The surface that the binder covered ran across helices, strands and loops of the target, a bacterial protein annotated as containing a putative pyridoxamine 5'-phosphate oxidase domain. It offered both hydrophobic and charged side chains. The binder was a 91-residue helical minibinder. All the binding outcomes and structures described here came from computation, and none from experiment.

Target sequence: MRDMTEKEIRDLIEDWTWGTIIAVDDGKPYAIEVSYGSDEKNIYCGSRPNGKMAKILRKNPEIIFKICDADKFYPNWRGVSVFAKAEILSKKENIMYGIRQIAKRVIYGAKRINRSEEEFLKIGERMAAKPEAGNALRIPIEKFTGRINK

Starting binder sequence: SREELEEDLVLDADFLAHKYSLAIDVSFPAFLSDMKSVVREVIESGEIGDVDELLEEFAEEHRDDFGDDEELLEEILEEFREILENYLRKR

Backbone model:
């Protein structure tokens, strides 16, 4: 068991498809598992318009984004924590960019079944129609830690 | 082959789970697990008449996750029906 290098941490963020948002809801823990995508600078995920997560993050944007690659049967696992202030995206072009990063990640695994990024972009257009509702999140990849056991 | 048809159905359900989870507040692995349970039941029972009941149960379980966006819920139910019925026709 050891600390992950920055490269190992960034590789896991690029390789995974879902993680946990851990936030503070009026002094209490809140957590929800979300599908995500990423680029070199940010993690992106969706949010229900005017949903509970959006309301919580408007009050306190401090989160941990947790990615865990582990079997229930030791010994192989990797855990990454990203510490950030989540950014609620409000401009259409930013929302659509974030949705595209998620779509690219999912489409890679779905190539065999004739699916397309366009299907995600249609959802993105729907989300962007009410941008003030808190429809998409950007999570900067600036402060992070990781642990690995091989 | 039959195994390939089952694998494709599972991949289709996984894609739909990722796509629709973008616009709802739901635990992603729980949402995916519930969709996979419907897939498993259809693969095991093989009866097209069960699809309506399974989708009604799925809709009832998740209606609140979609909030007041009944159109979005109807969209996933229609797509999910299509992939399930397509599997049943081809197997």
């Amino acid at each position: 068991m050891r600390d992950m290098t920055e490269k190992e941490i960034r590789d896991l963020i690029e390789d995974w498809t879902w993680g946990t948002i851990i936030a503070v809801d009026d002094g209490k823990p809140y957590a929800i598992e979300v599908s995500y995508g990423s680029d070199e600078k940010n993690i992106y995920c969706g949010s229900r318009p005017n949903g509970k997560m959006a309301k919580i993050l408007r009050k306190n944007p401090e989160i941990i984004f947790k990615i865990c690659d582990a079997d229930k049967f030791y010994p192989n696992w990797r855990g990454v924590s990203v510490f950030a202030k989540a950014e609620i995206l409000s401009k259409k072009e930013n929302i659509m960019y974030g949705i595209r990063q998620i779509a690219k990640r999912v489409i890679y695994g779905a190539k065999r079944i004739n699916r397309s990024e366009e299907e995600f972009l249609k959802i993105g257009e729907r989300m962007a129609a009410k941008p003030e509702a808190g429809n998409a999140l950007r999570i900067p990849i600036e402060k992070f830690t990781g642990r690995i056991n091989k | 082959s039959r195994e390939e048809l089952e694998e494709d159905l599972v991949l289709d359900a996984d894609f739909l789970a990722h796509k629709y989870s973008l616009a709802i507040d739901v635990s992603f692995p729980a949402f995916l697990s519930d969709m996979k349970s419907v897939v498993r039941e259809v693969i095991e029972s093989g009866e097209i008449g069960d699809v309506d009941e399974l989708l009604e149960e799925f809709a009832e379980e998740h209606r609140d996750d979609f909030g007041d966006d009944e159109e979005l819920l109807e969209e996933i139910l229609e797509e999910f029906r299509e992939i399930l019925e397509n599997y049943l026709r081809k197997r």

In the starting model, the binder's first helix lay along a hydrophobic stretch of the target that included Ile102, Val106, Phe120 and Ile123. The following loop passed the target's Arg48, and the start of the second helix met its strand residues Trp18 and Glu33 to Ser35. Acidic binder side chains paired with the target's Arg112, Arg115 and Arg126. Each trial made one change to the best design so far, called the reference.

In trial 1, S21L was predicted to leave binding about the same. The binder's Ser21, in the first helix, only grazed the target's Ser35, and leucine found no steady partner. The binder's Phe15 and Phe28 gained some packing while its His18 lost a hydrogen bond to that serine, with no net benefit. The starting design remained the reference.

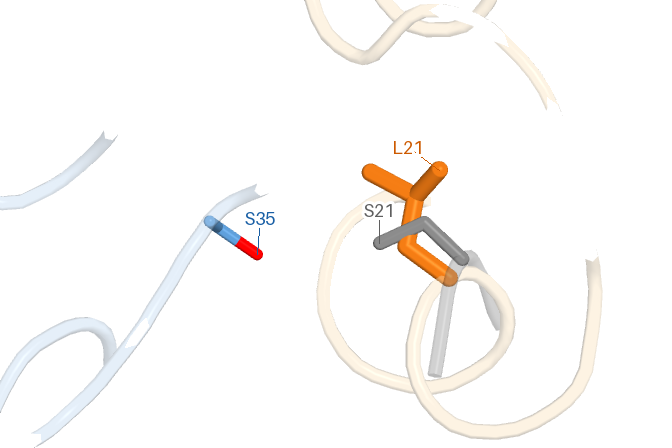
S21L beside the target's Ser35, with the old side chain in gray, the new one in orange and target residues in blue. Here and below, any dashes link polar atoms that lie close in one sampled model; the discussion ignores those that don't recur across predictions.

Trial 2, L16A, made no appreciable difference to expected affinity and was not kept. The binder's Leu16, also in the first helix, had merely brushed the target's Arg115, and alanine made no lasting contact. Although neighbouring residues lost some packing, the leucine appeared to contribute little.

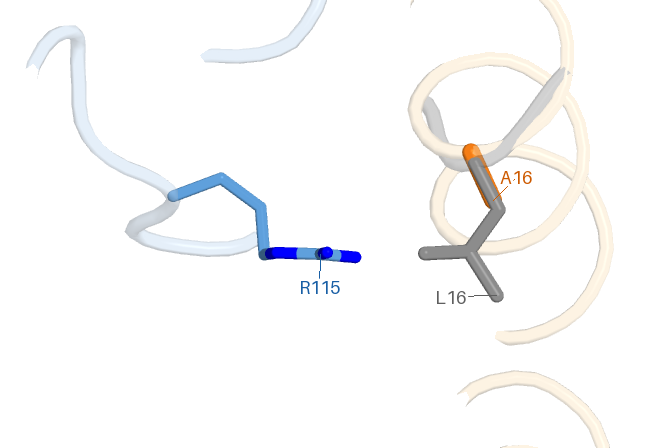
L16A near the target's Arg115.

With P29D in trial 3, the modelled interface deteriorated sharply, and the change was dropped. The binder's Pro29, early in the second helix, had rested against the target's Trp18 and Glu33. The variant could not be placed with confidence, so its contacts were unknown. Plausibly, aspartate removed a nonpolar ring from the tryptophan, brought negative charge near the glutamate and loosened a backbone that proline had restrained.

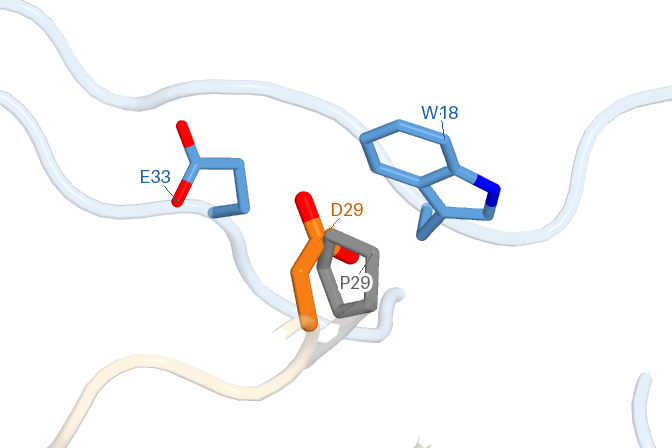
P29D laid onto the earlier design's pose, with the target's Trp18 and Glu33.

Trial 4 introduced L22I, which left predicted binding essentially level. The binder's Leu22, late in the first helix, sat among the target's Ile99, Ile102, Phe120 and Ile123 and shared a backbone hydrogen bond with its Ser47. Isoleucine kept the packing and reached the target's Met127, but lost the bond. Either aliphatic shape seemed acceptable, and leucine stayed.

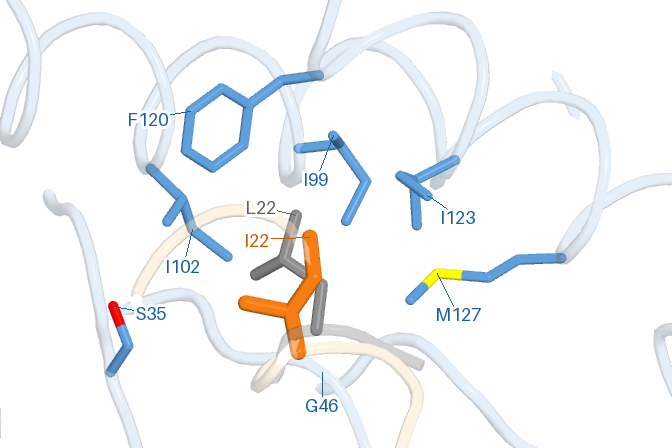
L22I among the target's Ile99, Ile102, Phe120, Ile123 and Met127.

For D8S, in trial 5, expected affinity hardly moved, so the reference stood. The binder's Asp8, early in the first helix, had formed a salt bridge with the target's Arg112 and touched its Ile113. Serine did neither. The binder's Glu7 also let go of the arginine, but its Asp14 took it up, suggesting that nearby carboxylates could substitute for one another.

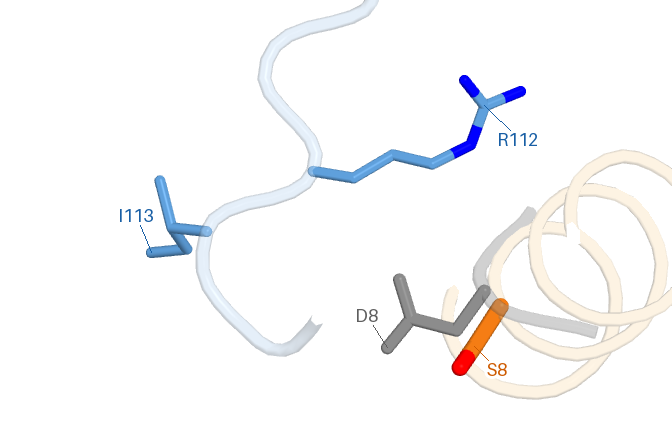
D8S with the target's Arg112 and Ile113.

Trial 6, A23M, was predicted to strengthen binding. At the end of the binder's first helix, Ala23 had scarcely reached the target's Pro49, Ile123 and Met127, whereas methionine packed against them all. Its long, flexible, nonpolar side chain probably filled space that alanine left empty, outweighing some packing lost elsewhere. This design became the reference.

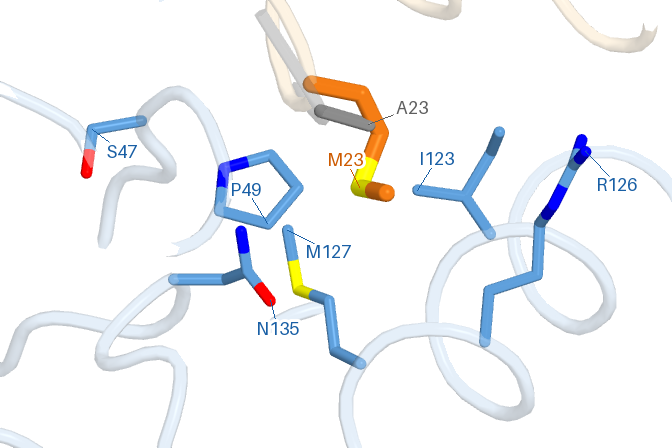
A23M with the target's Pro49, Ile123 and Met127.

D25W, in trial 7, was expected to reduce affinity and was discarded. In the reference, the binder's loop residue Asp25 both lay against the target's Arg48 and formed a salt bridge with it. Tryptophan preserved only the packing, and the binder's Leu22 lost its backbone bond to the target's Ser47. A carboxylate apparently suited this arginine better than a large ring did.

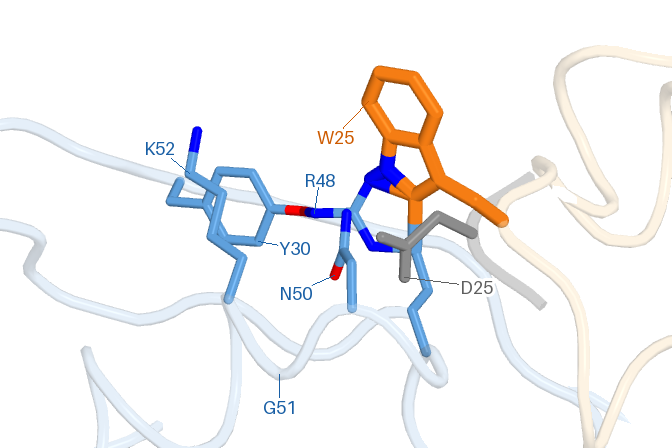
D25W near the target's Arg48, Gly51 and Lys52.

The change in trial 8, F28L, was predicted to weaken binding. The binder's Phe28, in the second helix, covered the target's Trp18, Val34 and Ser35 and made a backbone hydrogen bond with its Glu33. Leucine retained all of these, so the partners alone did not explain the loss. A broad aromatic ring may have fitted the strands more closely. Phenylalanine was retained.

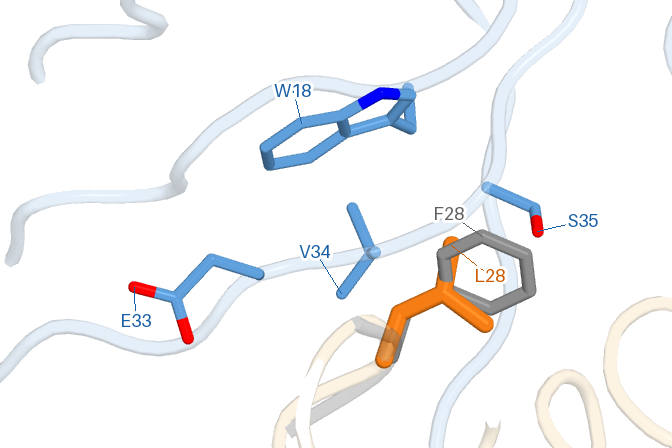
F28L against the target's Trp18, Glu33, Val34 and Ser35.

In trial 9, I24W caused the modelled interface to deteriorate and was set aside. The binder's Ile24, in the loop, had only skimmed the target's Arg48, and tryptophan did little more against Ser47 and Arg48. The binder's Asp69 also lost its salt bridge to the target's Arg126. The cause was unclear, though the bulky ring may have been awkward for the loop to accommodate.

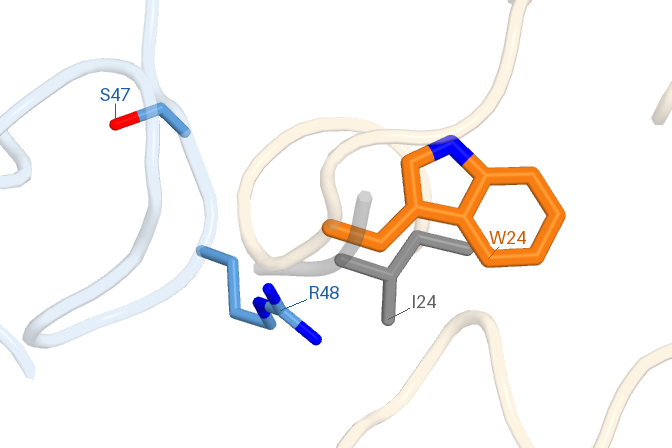
I24W beside the target's Ser47 and Arg48.

Trial 10, S27I, neither enhanced nor reduced expected affinity to any notable degree. The binder's loop residue Ser27 had hydrogen-bonded to the target's Glu33, and isoleucine packed against that residue instead. Serine stayed. As in the preceding three trials, the binder's Asp8 gained contact with the target's Ile113 while its Phe15 lost it, so this shuffle did not track the outcome.

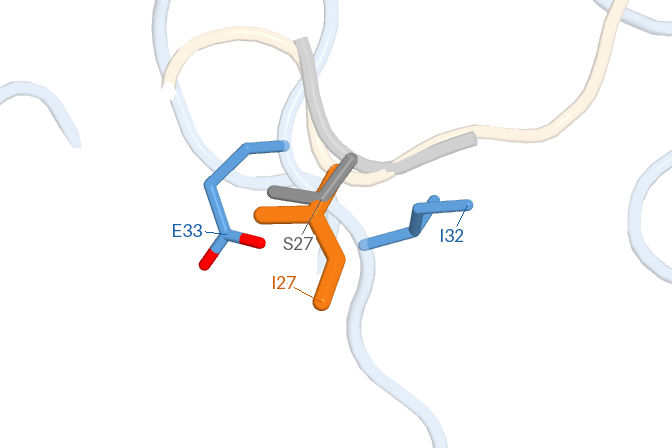
S27I with the target's Ile32 and Glu33.

I24N followed in trial 11, with predicted binding much as before, and was not adopted. Where the binder's Ile24 had made only glancing contact, Asn24 formed a backbone hydrogen bond with the target's Arg48. Such a bond needs no particular side chain. Taken with I24W, this suggested that the position accepted moderate size, polar or not, more readily than bulk.

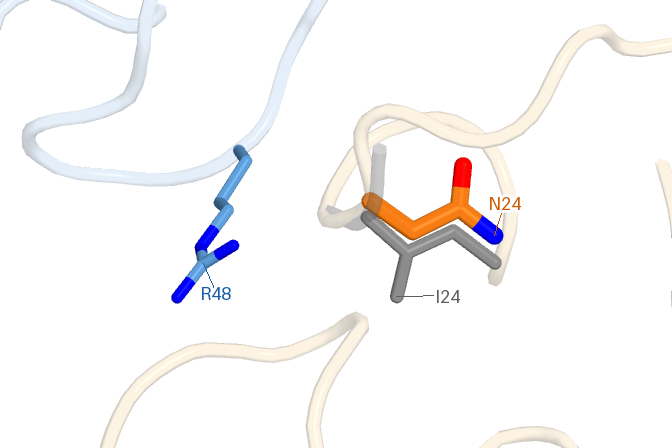
I24N beside the target's Arg48.

With V26T in trial 12, the modelled interface improved. The binder's valine and threonine at this loop position both lay at the fringe of the target's Ile32 and Glu33, so direct contacts did not account for the gain. Elsewhere, the binder's Asp65 gained a hydrogen bond to the target's Arg48 involving backbone, while its Asp69 released Arg126. Replacing a methyl with a hydroxyl may have subtly settled the loop. The new reference carried A23M/V26T.

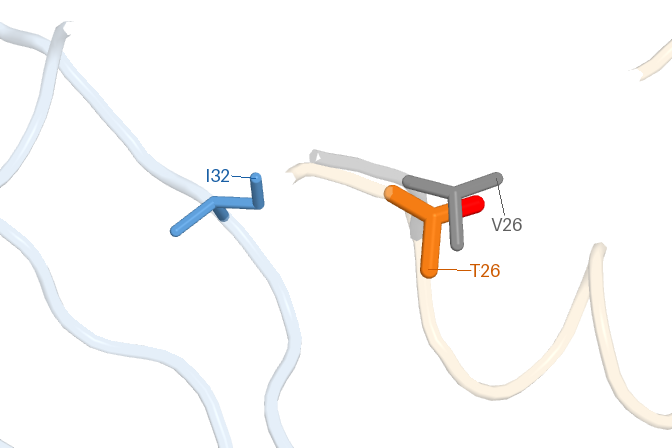
V26T near the target's Ile32.

Trial 13, K19M, was expected to reduce affinity, and the reference held. The binder's Lys19, in the first helix, laid its hydrocarbon stem along the target's Glu119, Phe120 and Ile123 and formed a salt bridge with the glutamate. Methionine kept that packing without the charge, and the binder's Leu22 and Met23 lost some of theirs. Lysine probably suited the site by serving its nonpolar and acidic parts together.

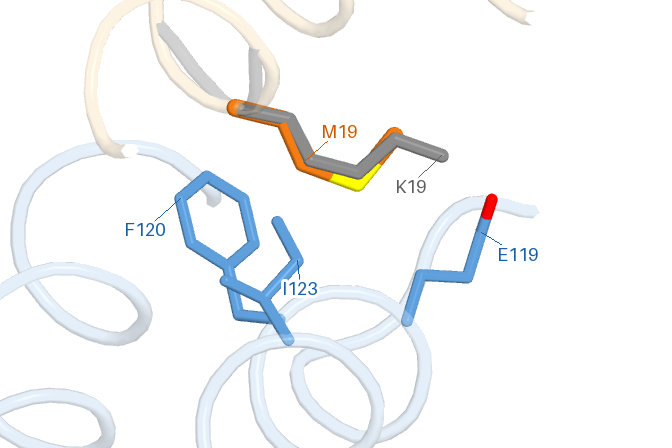
K19M with the target's Glu119, Phe120 and Ile123.

G49A, in trial 14, left the modelled interface about as good as before and was not carried forward. Neither glycine nor alanine at this position in the binder's third helix made steady contact with the target. The bond between the binder's Asp65 and the target's Arg48 disappeared without evident cost, which argued against crediting it for the gain from V26T.

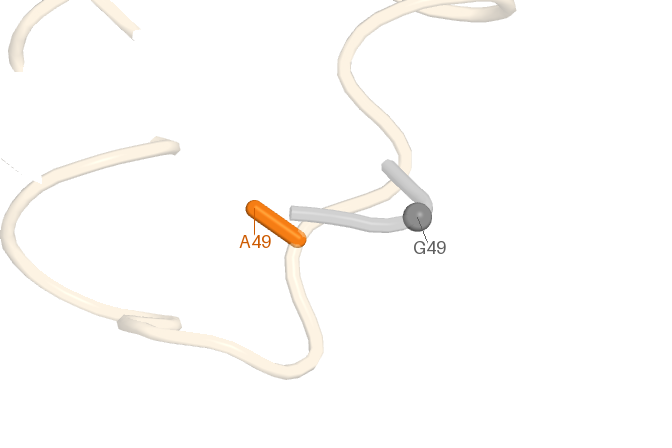
G49A, with the old binder laid onto the new pose and no target residue close enough to be drawn.

In trial 15, H18K had little effect on predicted binding. The binder's His18, in the first helix, hydrogen-bonded to the target's Ser35 and leaned on its Val106. Lysine kept the packing and bonded to the valine's backbone instead. One polar contact seemed to replace another, and histidine remained.

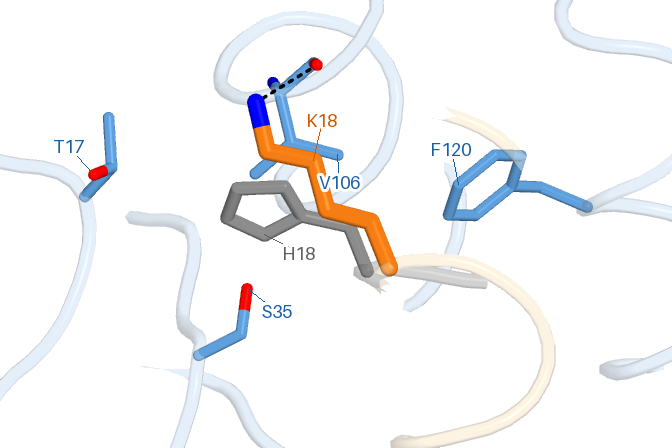
H18K with the target's Thr17, Ser35, Val106 and Phe120.

M23Y, in trial 16, was predicted to weaken binding greatly and was rejected. Like the binder's Met23, tyrosine packed against the target's Pro49, Ile123 and Met127, and it added contact with Arg126 and a hydrogen bond to the backbone of Met127. The binder's Phe15 lost touch with the target's Ile107. These contacts did not explain so large a drop. Perhaps a space that alanine underfilled and methionine fitted could not comfortably hold a rigid ring.

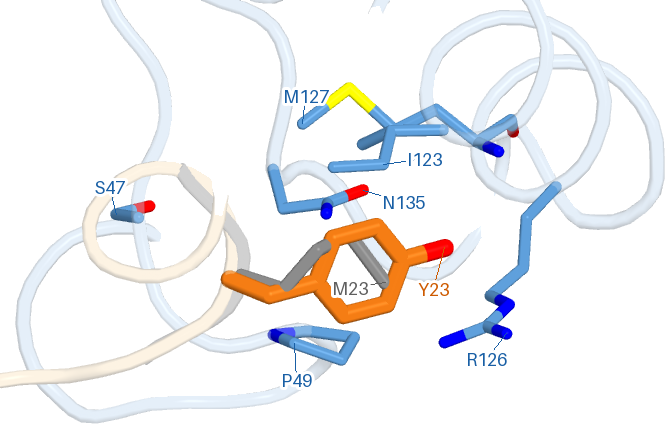
M23Y with the target's Pro49, Ile123, Arg126 and Met127.

Trial 17, L22Y, was expected to reduce affinity severely, leaving the reference in place. At the binder's position 22, tyrosine kept leucine's backbone bond to the target's Ser47 and its packing on Ile102 and Phe120, but lost Ile123. Since isoleucine had been tolerated, the likely difficulty was fitting a larger, hydroxyl-bearing ring into a hydrophobic site suited to compact aliphatic groups.

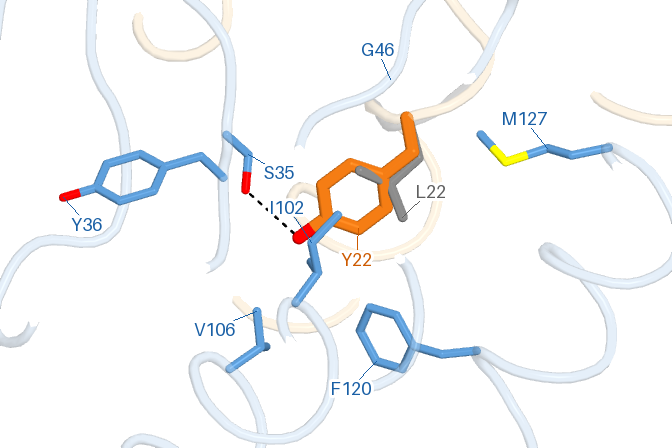
L22Y among the target's Ser35, Ile102, Val106, Phe120 and Met127.

The best design overall was therefore A23M/V26T. It had a confidently modelled interface and was predicted to bind far more strongly than the starting design.

Final binder sequence: SREELEEDLVLDADFLAHKYSLMIDTSFPAFLSDMKSVVREVIESGEIGDVDELLEEFAEEHRDDFGDDEELLEEILEEFREILENYLRKR

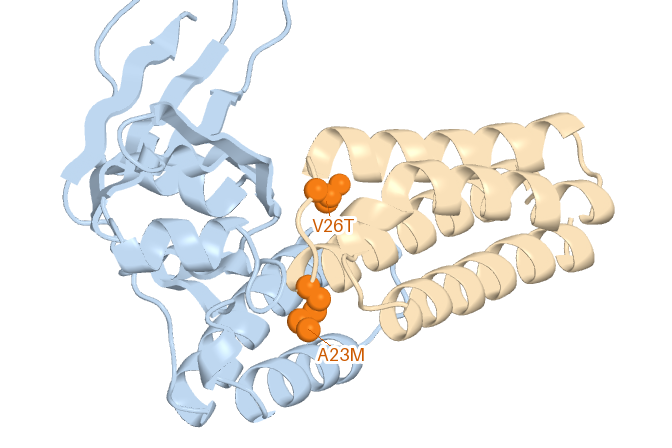
The final complex, with the target in pale blue, the binder in pale orange and the side chains changed by A23M/V26T as orange spheres.

Against this target, the predictions favored nonpolar side chains of the right size at the end of the binder's first helix: leucine or isoleucine at 22, facing the target's Ile102, Phe120 and Ile123, and methionine at 23, facing its Pro49, Ile123 and Met127. Against the target's Trp18 and the strand around Glu33, they favored the binder's Phe28 and Pro29. They also favored complementary charges, with the binder's Lys19 at the target's Glu119 and the binder's Asp25 at the target's Arg48. Threonine was preferred to valine at binder position 26, for uncertain reasons. The binder's Phe15 packed extensively on the target but was never varied.

Binder positions 8, 16, 18, 21, 27 and 49 tolerated the replacements tried. The changes to avoid, by these predictions, were above all tyrosine at 22 or 23 and aspartate at 29, followed by tryptophan at 24 or 25, leucine at 28 and the loss of charge at 19.